Mutational analysis of a minibinder against an acetyltransferase

The target was an acetyltransferase from Microbacteriaceae, possibly one domain of a larger protein. Its site was a helical surface where aspartates lay beside small nonpolar patches and several basic side chains.

Target sequence: MVDIRHAQATDGDAVFALCQQLDMINAPATRDDFDVTFSHILRANKDEGRDVLLVAEDAGTVVGYAYLVVSRLLYAGGLSAHLEELVVDTTARSAGTGSGLVRAVERLCGDRGVGQITMSTRRAGEFYKRLGYERTAEFYKKLLR

Starting sequence of the 70-residue binder: DRALRLAIIEATIEYQPLEAAEVFVAMFERAKREGSRERMDMVRWYLRSYIDQTPGYREELEAIYRKYLE

Co-folded model of the target and the binder:
Amino acid sequence: MVDIRHAQATDGDAVFALCQQLDMINAPATRDDFDVTFSHILRANKDEGRDVLLVAEDAGTVVGYAYLVVSRLLYAGGLSAHLEELVVDTTARSAGTGSGLVRAVERLCGDRGVGQITMSTRRAGEFYKRLGYERTAEFYKKLLR
Amino acid sequence: DRALRLAIIEATIEYQPLEAAEVFVAMFERAKREGSRERMDMVRWYLRSYIDQTPGYREELEAIYRKYLE
């Protein structure tokens, strides 16, 4: 049984370890860059919650996280959320942790009046499709350093 | 050194950038008194990363780094 909550400063080790499991094209962040980024996210995730970082906890162990940014989009006429990262521990046997995190994001966004949730994915298209998401566009990236 | 990481994270959450920098300086001075080169280097690396990630205060934070941590 998985409990989903906002991340706290004491979750840094667990979130860093999960972050290393992302399938990335560029080199992963150093621990010191991660710690500072993590603190900025936690600071920004105050009353207005522009950055939202949720963790999934199973019996006292953090086994996944979801990081999203809520912003205003001119074309959408309001709030939009982009799910930047969704990571579930590859060694955990907690089925449904990923869908549980996404459903918690949807509930939080719904409560705040967010009009849409977007993400990009290379390998999880069927997972999101089963949750009601549709493929709409291609994602392009250019590294600037 | 989990305790140092937590202290830095909490200071960055709690304080505005120049106040957070005062905490970095205090942690560096403590590491110096302890004779811990490792902890001194950790504080240096964290403040460097913080400067790079806090663009509105770069000039002021760079000056603090040069004066107290170099």

All structures and binding outcomes here were computed predictions, with no experimental measurements behind them.

The binder faced the site with its first and third helices. Each mutant was built on, and compared with, the best design so far, called the current lead.

Next to the starting design, the I9K mutant was predicted to bind worse. Ile9, in binder helix 1, had rested against target Ala9, Asp35, Phe38 and Ser39, whereas the mutant could not be placed reliably. This partly nonpolar patch probably disfavored a buried charge.

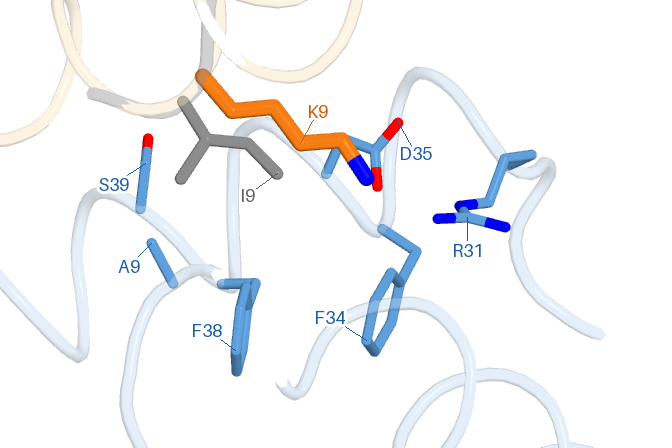
I9K is overlaid on the earlier pose, with the old side chain gray, the new one orange, and target residues including Ala9, Asp35 and Phe38 blue. The close-ups each come from a single predicted structure, whose polar contacts are dashed; the text goes by what most predictions agree on, which may be fewer bonds.

Incorporating I13E reduced predicted affinity. One turn along the helix, binder Ile13 had touched target Ser39 and Leu42 and made a backbone hydrogen bond with Arg43. Glutamate gave no dependable binding geometry, plausibly because a carboxylate is a poor partner for leucine.

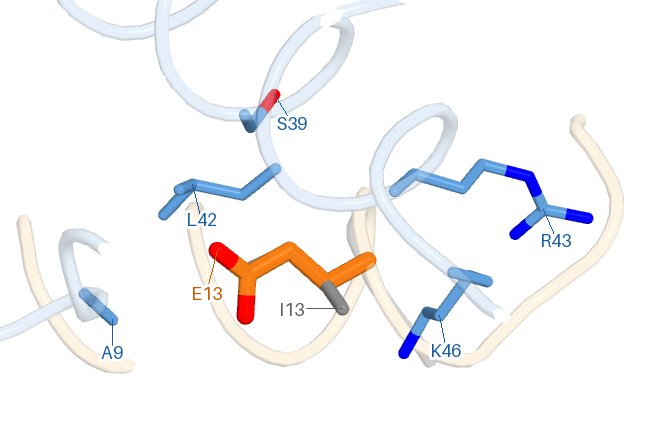
I13E is overlaid on the earlier pose near target Ser39, Leu42 and Arg43.

In the modelled complex, the T12I mutant bound far more favorably than the current lead. Thr12 in binder helix 1 had offered only a backbone hydrogen bond with target Arg43, while isoleucine packed against target Val36 and Ser39. Exchanging a hydroxyl for hydrocarbon probably improved nonpolar burial. Binder Arg5 also gained a salt bridge to target Asp13. T12I was carried forward.

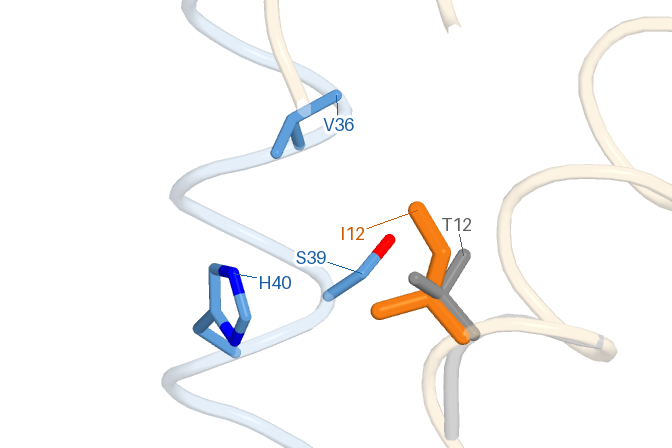
T12I is shown with target Val36, Ser39 and His40.

When D52R was examined, predicted binding was greatly enhanced. Asp52 in binder helix 3 had made no lasting contact, but arginine formed a salt bridge with target Asp33. The longer, positive side chain evidently suited this acidic region, and D52R joined the current lead.

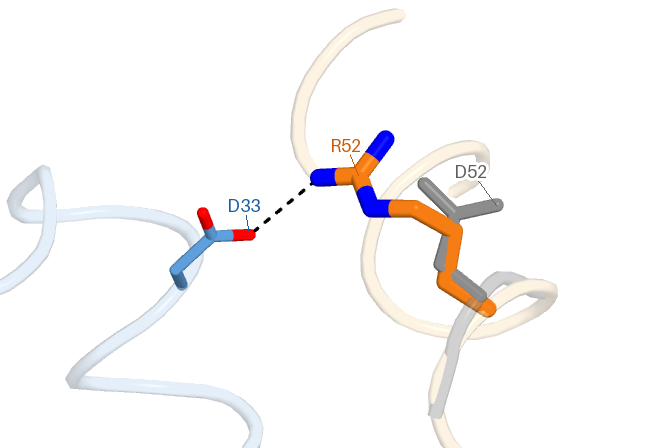
D52R is shown with target Asp33.

For the Q53N mutant, computed affinity was lower than that of the current lead. Gln53 in binder helix 3 had hydrogen-bonded to the target's Asp33 backbone and to Thr37, while lying against Val36 and Thr37. Asparagine kept only a backbone hydrogen bond with target His40. Being one methylene shorter, it probably could not reach the other partners.

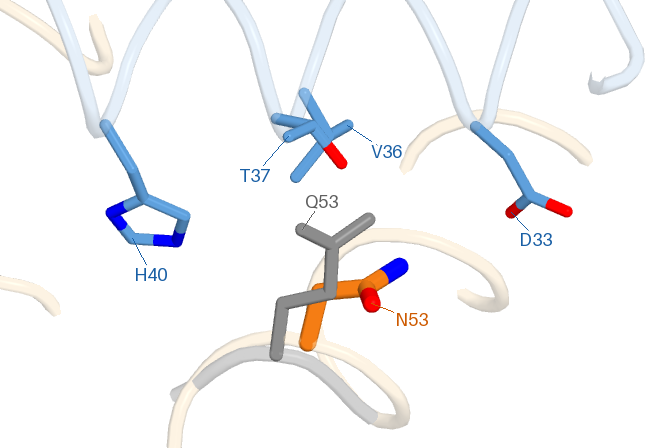
Q53N is shown with target Asp33, Val36, Thr37 and His40.

With I13L, the current lead was expected to remain the better binder. Leucine still touched target Leu42 but traded Ser39 for Arg43, and binder Glu14 lost its salt bridge to target Lys46. Since leucine and isoleucine differ only in branching, shape appeared to matter alongside hydrophobicity.

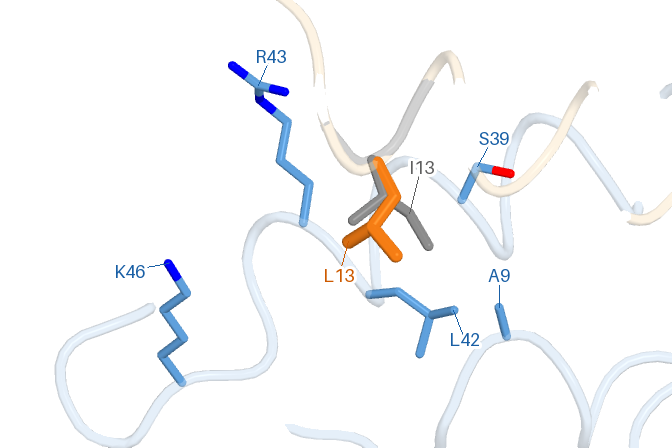
I13L is shown with target Ser39, Leu42, Arg43 and Lys46.

Incorporating R2Y and Y50L together reduced predicted affinity. In binder helix 1, Arg2's salt bridge to target Asp13 gave way to a glancing tyrosine contact. In helix 3, leucine only grazed target Val36 and His40, which Tyr50 had covered. Either loss could have been responsible.

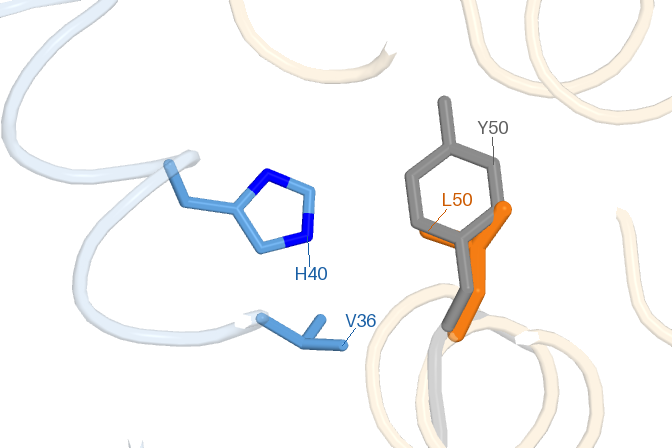
Y50L is shown with target Val36 and His40.

In the modelled complex, the S49R mutant bound far less favorably than the current lead. Ser49 in binder helix 3 had hydrogen-bonded to target Asp33 and touched Val36. Arginine formed salt bridges with target Asp32 and Asp33, but binder Gln53 lost its packing against target Thr37. The new contacts did not explain the decline, although crowding may have outweighed the charge attraction.

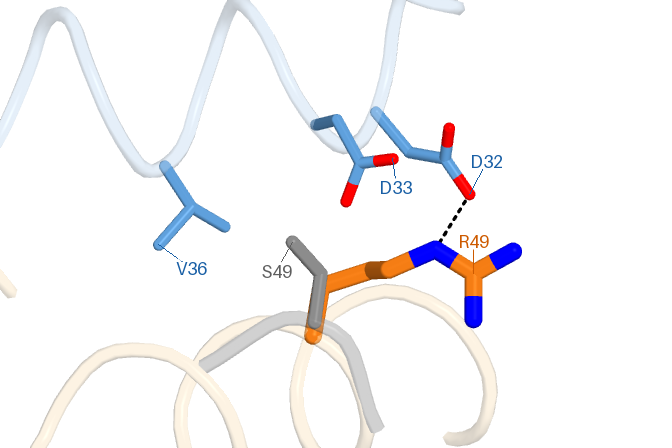
S49R is shown with target Asp32, Asp33 and Val36.

Next to the current lead, the I12Y mutant was predicted to bind much worse. Tyrosine retained isoleucine's contacts with target Val36, Ser39 and Arg43, but binder Glu14 lost its salt bridge to target Lys46, and binder Ser49 its packing against target Asp33. The bulky ring may have shifted the surrounding interface.

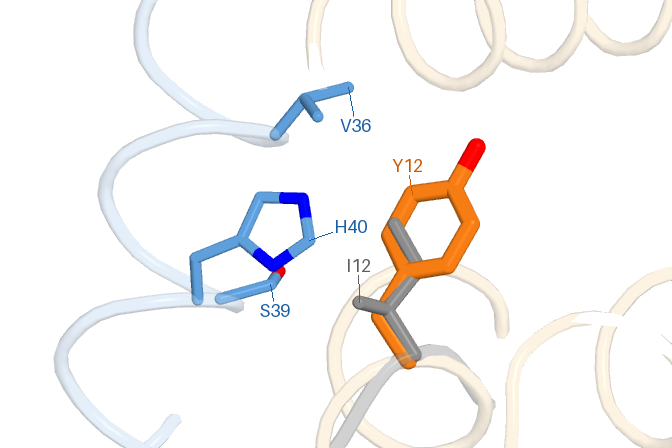
I12Y is shown with target Val36, Ser39 and His40.

When Q16P was examined, predicted binding was enhanced. In the loop after binder helix 1, glutamine and proline alike only brushed target Arg43, so the contacts offered no explanation. Q16P was carried forward.

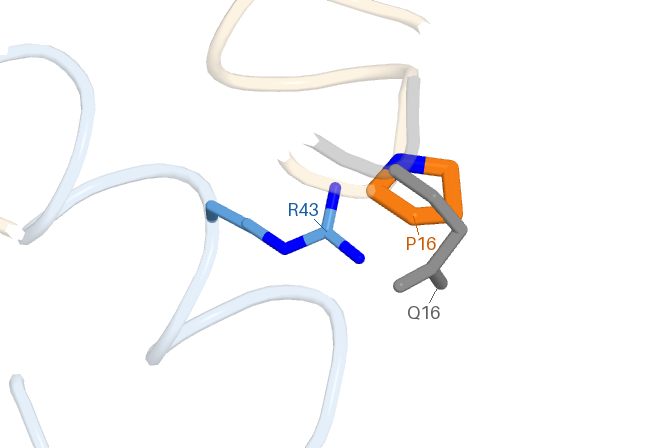
Q16P is shown with target Arg43.

For the L6G mutant, computed affinity was far lower. Leu6 in binder helix 1 had covered target Ala9 and Thr10, and without it no convincing complex emerged. Glycine removes the packing side chain and tends to destabilize helices, and both effects may have contributed.

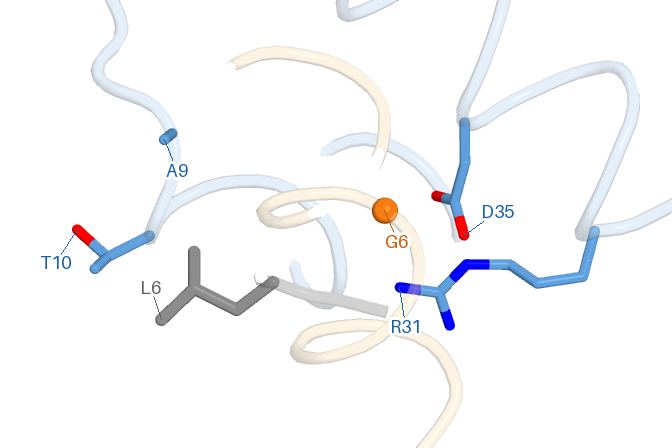
L6G is overlaid on the earlier pose near target Ala9 and Thr10.

With Y46E, the current lead was expected to remain much the better binder. Tyr46 in binder helix 3 had lain against target Asp32 and Asp35 and hydrogen-bonded to the latter. The mutant's placement was uncertain, probably because glutamate removed the ring and brought a negative charge to these aspartates.

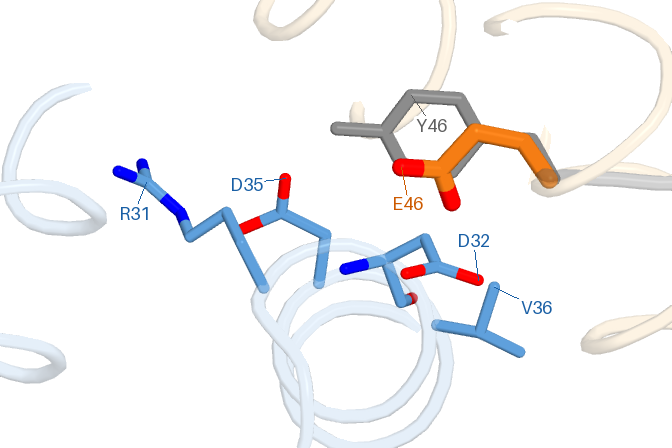
Y46E is overlaid on the earlier pose near target Asp32 and Asp35.

Incorporating P16G left predicted affinity about the same, and proline was retained. Glycine likewise only skimmed target Arg43, while binder Ile12 lost its backbone hydrogen bond to that residue. Because flexible glycine did about as well, rigidity was an unlikely explanation for proline's earlier benefit.

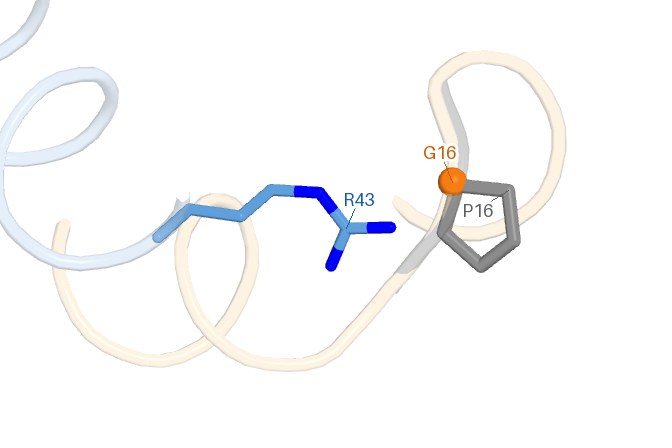
P16G is shown with target Arg43.

In the modelled complex, the Q53E mutant bound far less favorably. Glutamate still touched target Val36 and hydrogen-bonded to Thr37, but lost the Thr37 packing and the bond to the Asp33 backbone. Unlike an amide, a carboxylate cannot donate a hydrogen bond, and its charge was probably unwelcome on this acidic surface.

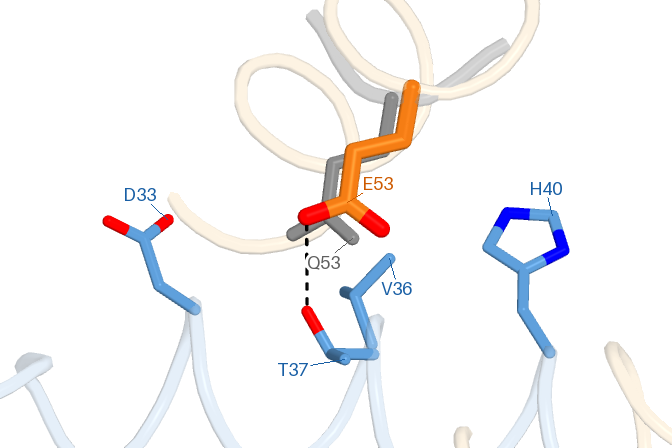
Q53E is shown with target Asp33, Val36 and Thr37.

Next to the current lead, the S49F mutant was predicted to bind much worse. Serine had hydrogen-bonded to target Asp33, whereas phenylalanine yielded no trustworthy arrangement of the two proteins. Together with S49R, this suggested that the position had little room for a large side chain.

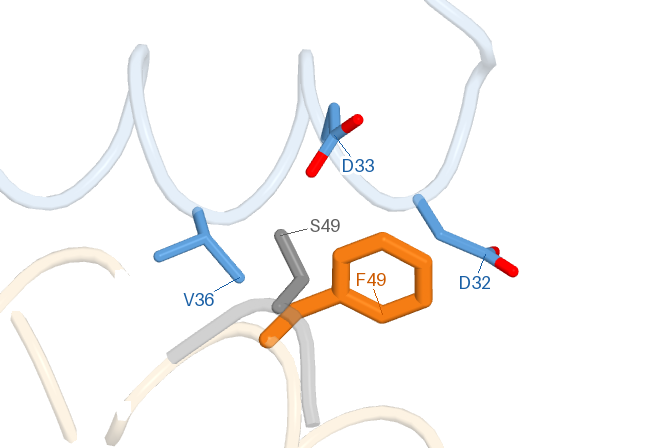
S49F is overlaid on the earlier pose near target Asp32, Asp33 and Val36.

When L6S and Y15L were examined together, predicted binding was greatly diminished. Binder Ser6 lost leucine's contacts with target Ala9 and Thr10, and binder Ile9 no longer packed against target Ala9 and Phe38. Binder loop residue 15 kept its backbone hydrogen bond with target Arg43. This pattern and L6G pointed toward position 6, although an effect of Y15L could not be excluded.

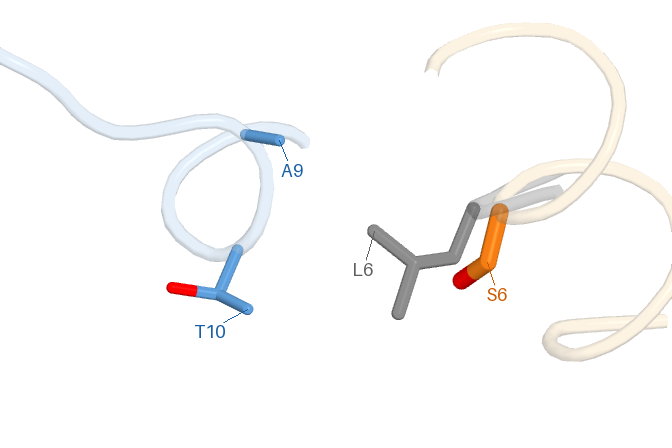
L6S is shown with target Ala9 and Thr10.

For the mutant combining R52I and Q53V, computed affinity was far lower. Isoleucine lost the salt bridge to target Asp33, and valine replaced glutamine's hydrogen bonds with marginal contacts at target Val36 and His40. This end of helix 3 seemed to need long polar side chains, though the two effects were not separated.

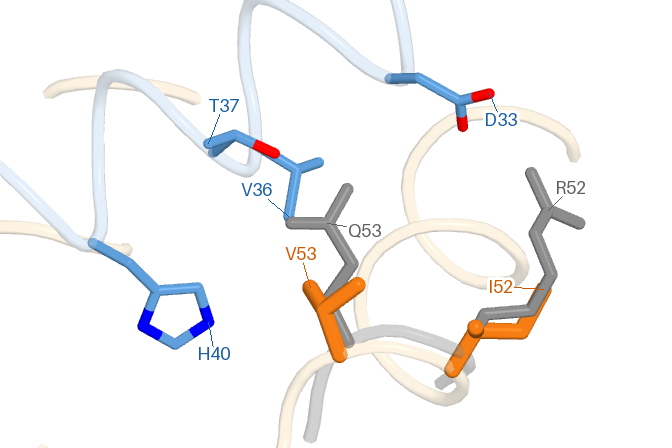
Q53V and R52I are shown with target Asp33, Val36, Thr37 and His40.

With I12M and W45R together, the mutant was expected to outperform the current lead. Methionine preserved the packing against target Val36 and Ser39, though not the backbone bond with Arg43. In binder helix 3, Arg45 touched target Asp32 as tryptophan had and added a salt bridge to it. Binder Arg5 also gained a salt bridge to target Asp35. Better charge pairing was a plausible cause, but neither mutation could be credited alone. Both were carried forward.

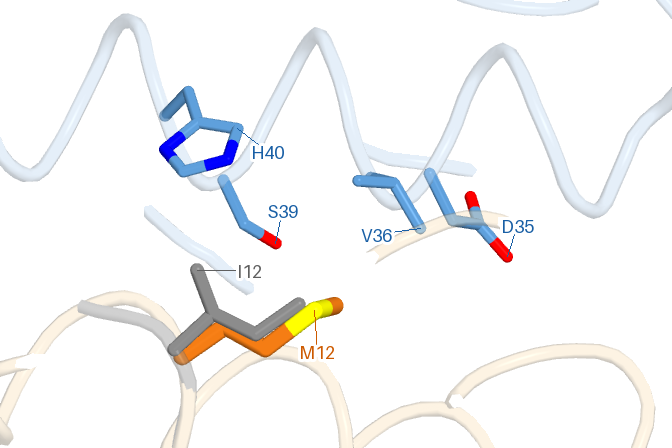
I12M is shown with target Asp35, Val36, Ser39 and His40.

Incorporating R5N reduced predicted affinity. Arg5 in binder helix 1 had packed against target Arg31 and Asp35 and formed a salt bridge with the latter, which asparagine scarcely reached. Those interactions apparently outweighed any repulsion between the two arginines.

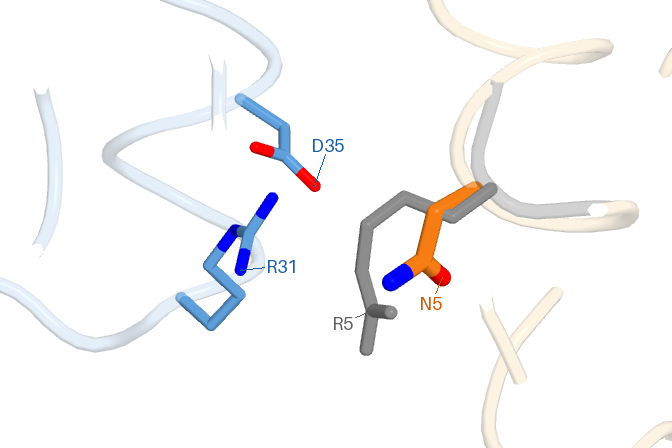
R5N is shown with target Arg31 and Asp35.

The best design overall carried T12M, Q16P, W45R and D52R relative to the start. It was predicted to bind far better than the starting design, and its interface was modelled with confidence.

Final sequence: DRALRLAIIEAMIEYPPLEAAEVFVAMFERAKREGSRERMDMVRRYLRSYIRQTPGYREELEAIYRKYLE

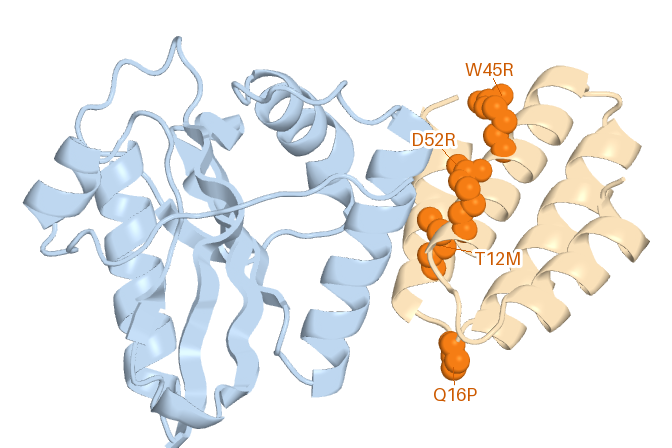
The final complex is shown with the target pale blue, the binder pale orange, and side chains that differ from the start as orange spheres.

Along binder helix 1, the predictions favored aliphatic side chains: Leu6 against target Ala9 and Thr10, Ile9 against target Ala9 and Phe38, isoleucine or methionine at position 12 against target Val36 and Ser39, and Ile13 against target Leu42. They also favored arginines at binder positions 5 and 52, facing target Asp35 and Asp33. Binder Arg2 and Arg45, which paired with target Asp13 and Asp32, fitted the same pattern but were tested only in double mutants.

Along binder helix 3, the preferred residues were a hydrogen-bonding tyrosine at 46, a small serine at 49, probably a tyrosine at 50, and glutamine at 53 for its reach and its amide. The predictions argued against lysine at 9, glutamate at 13, 46 or 53, altered branching at 13, shortened side chains at 5, 6 or 53, tyrosine at 12, and bulk at 49, even when that bulk added salt bridges.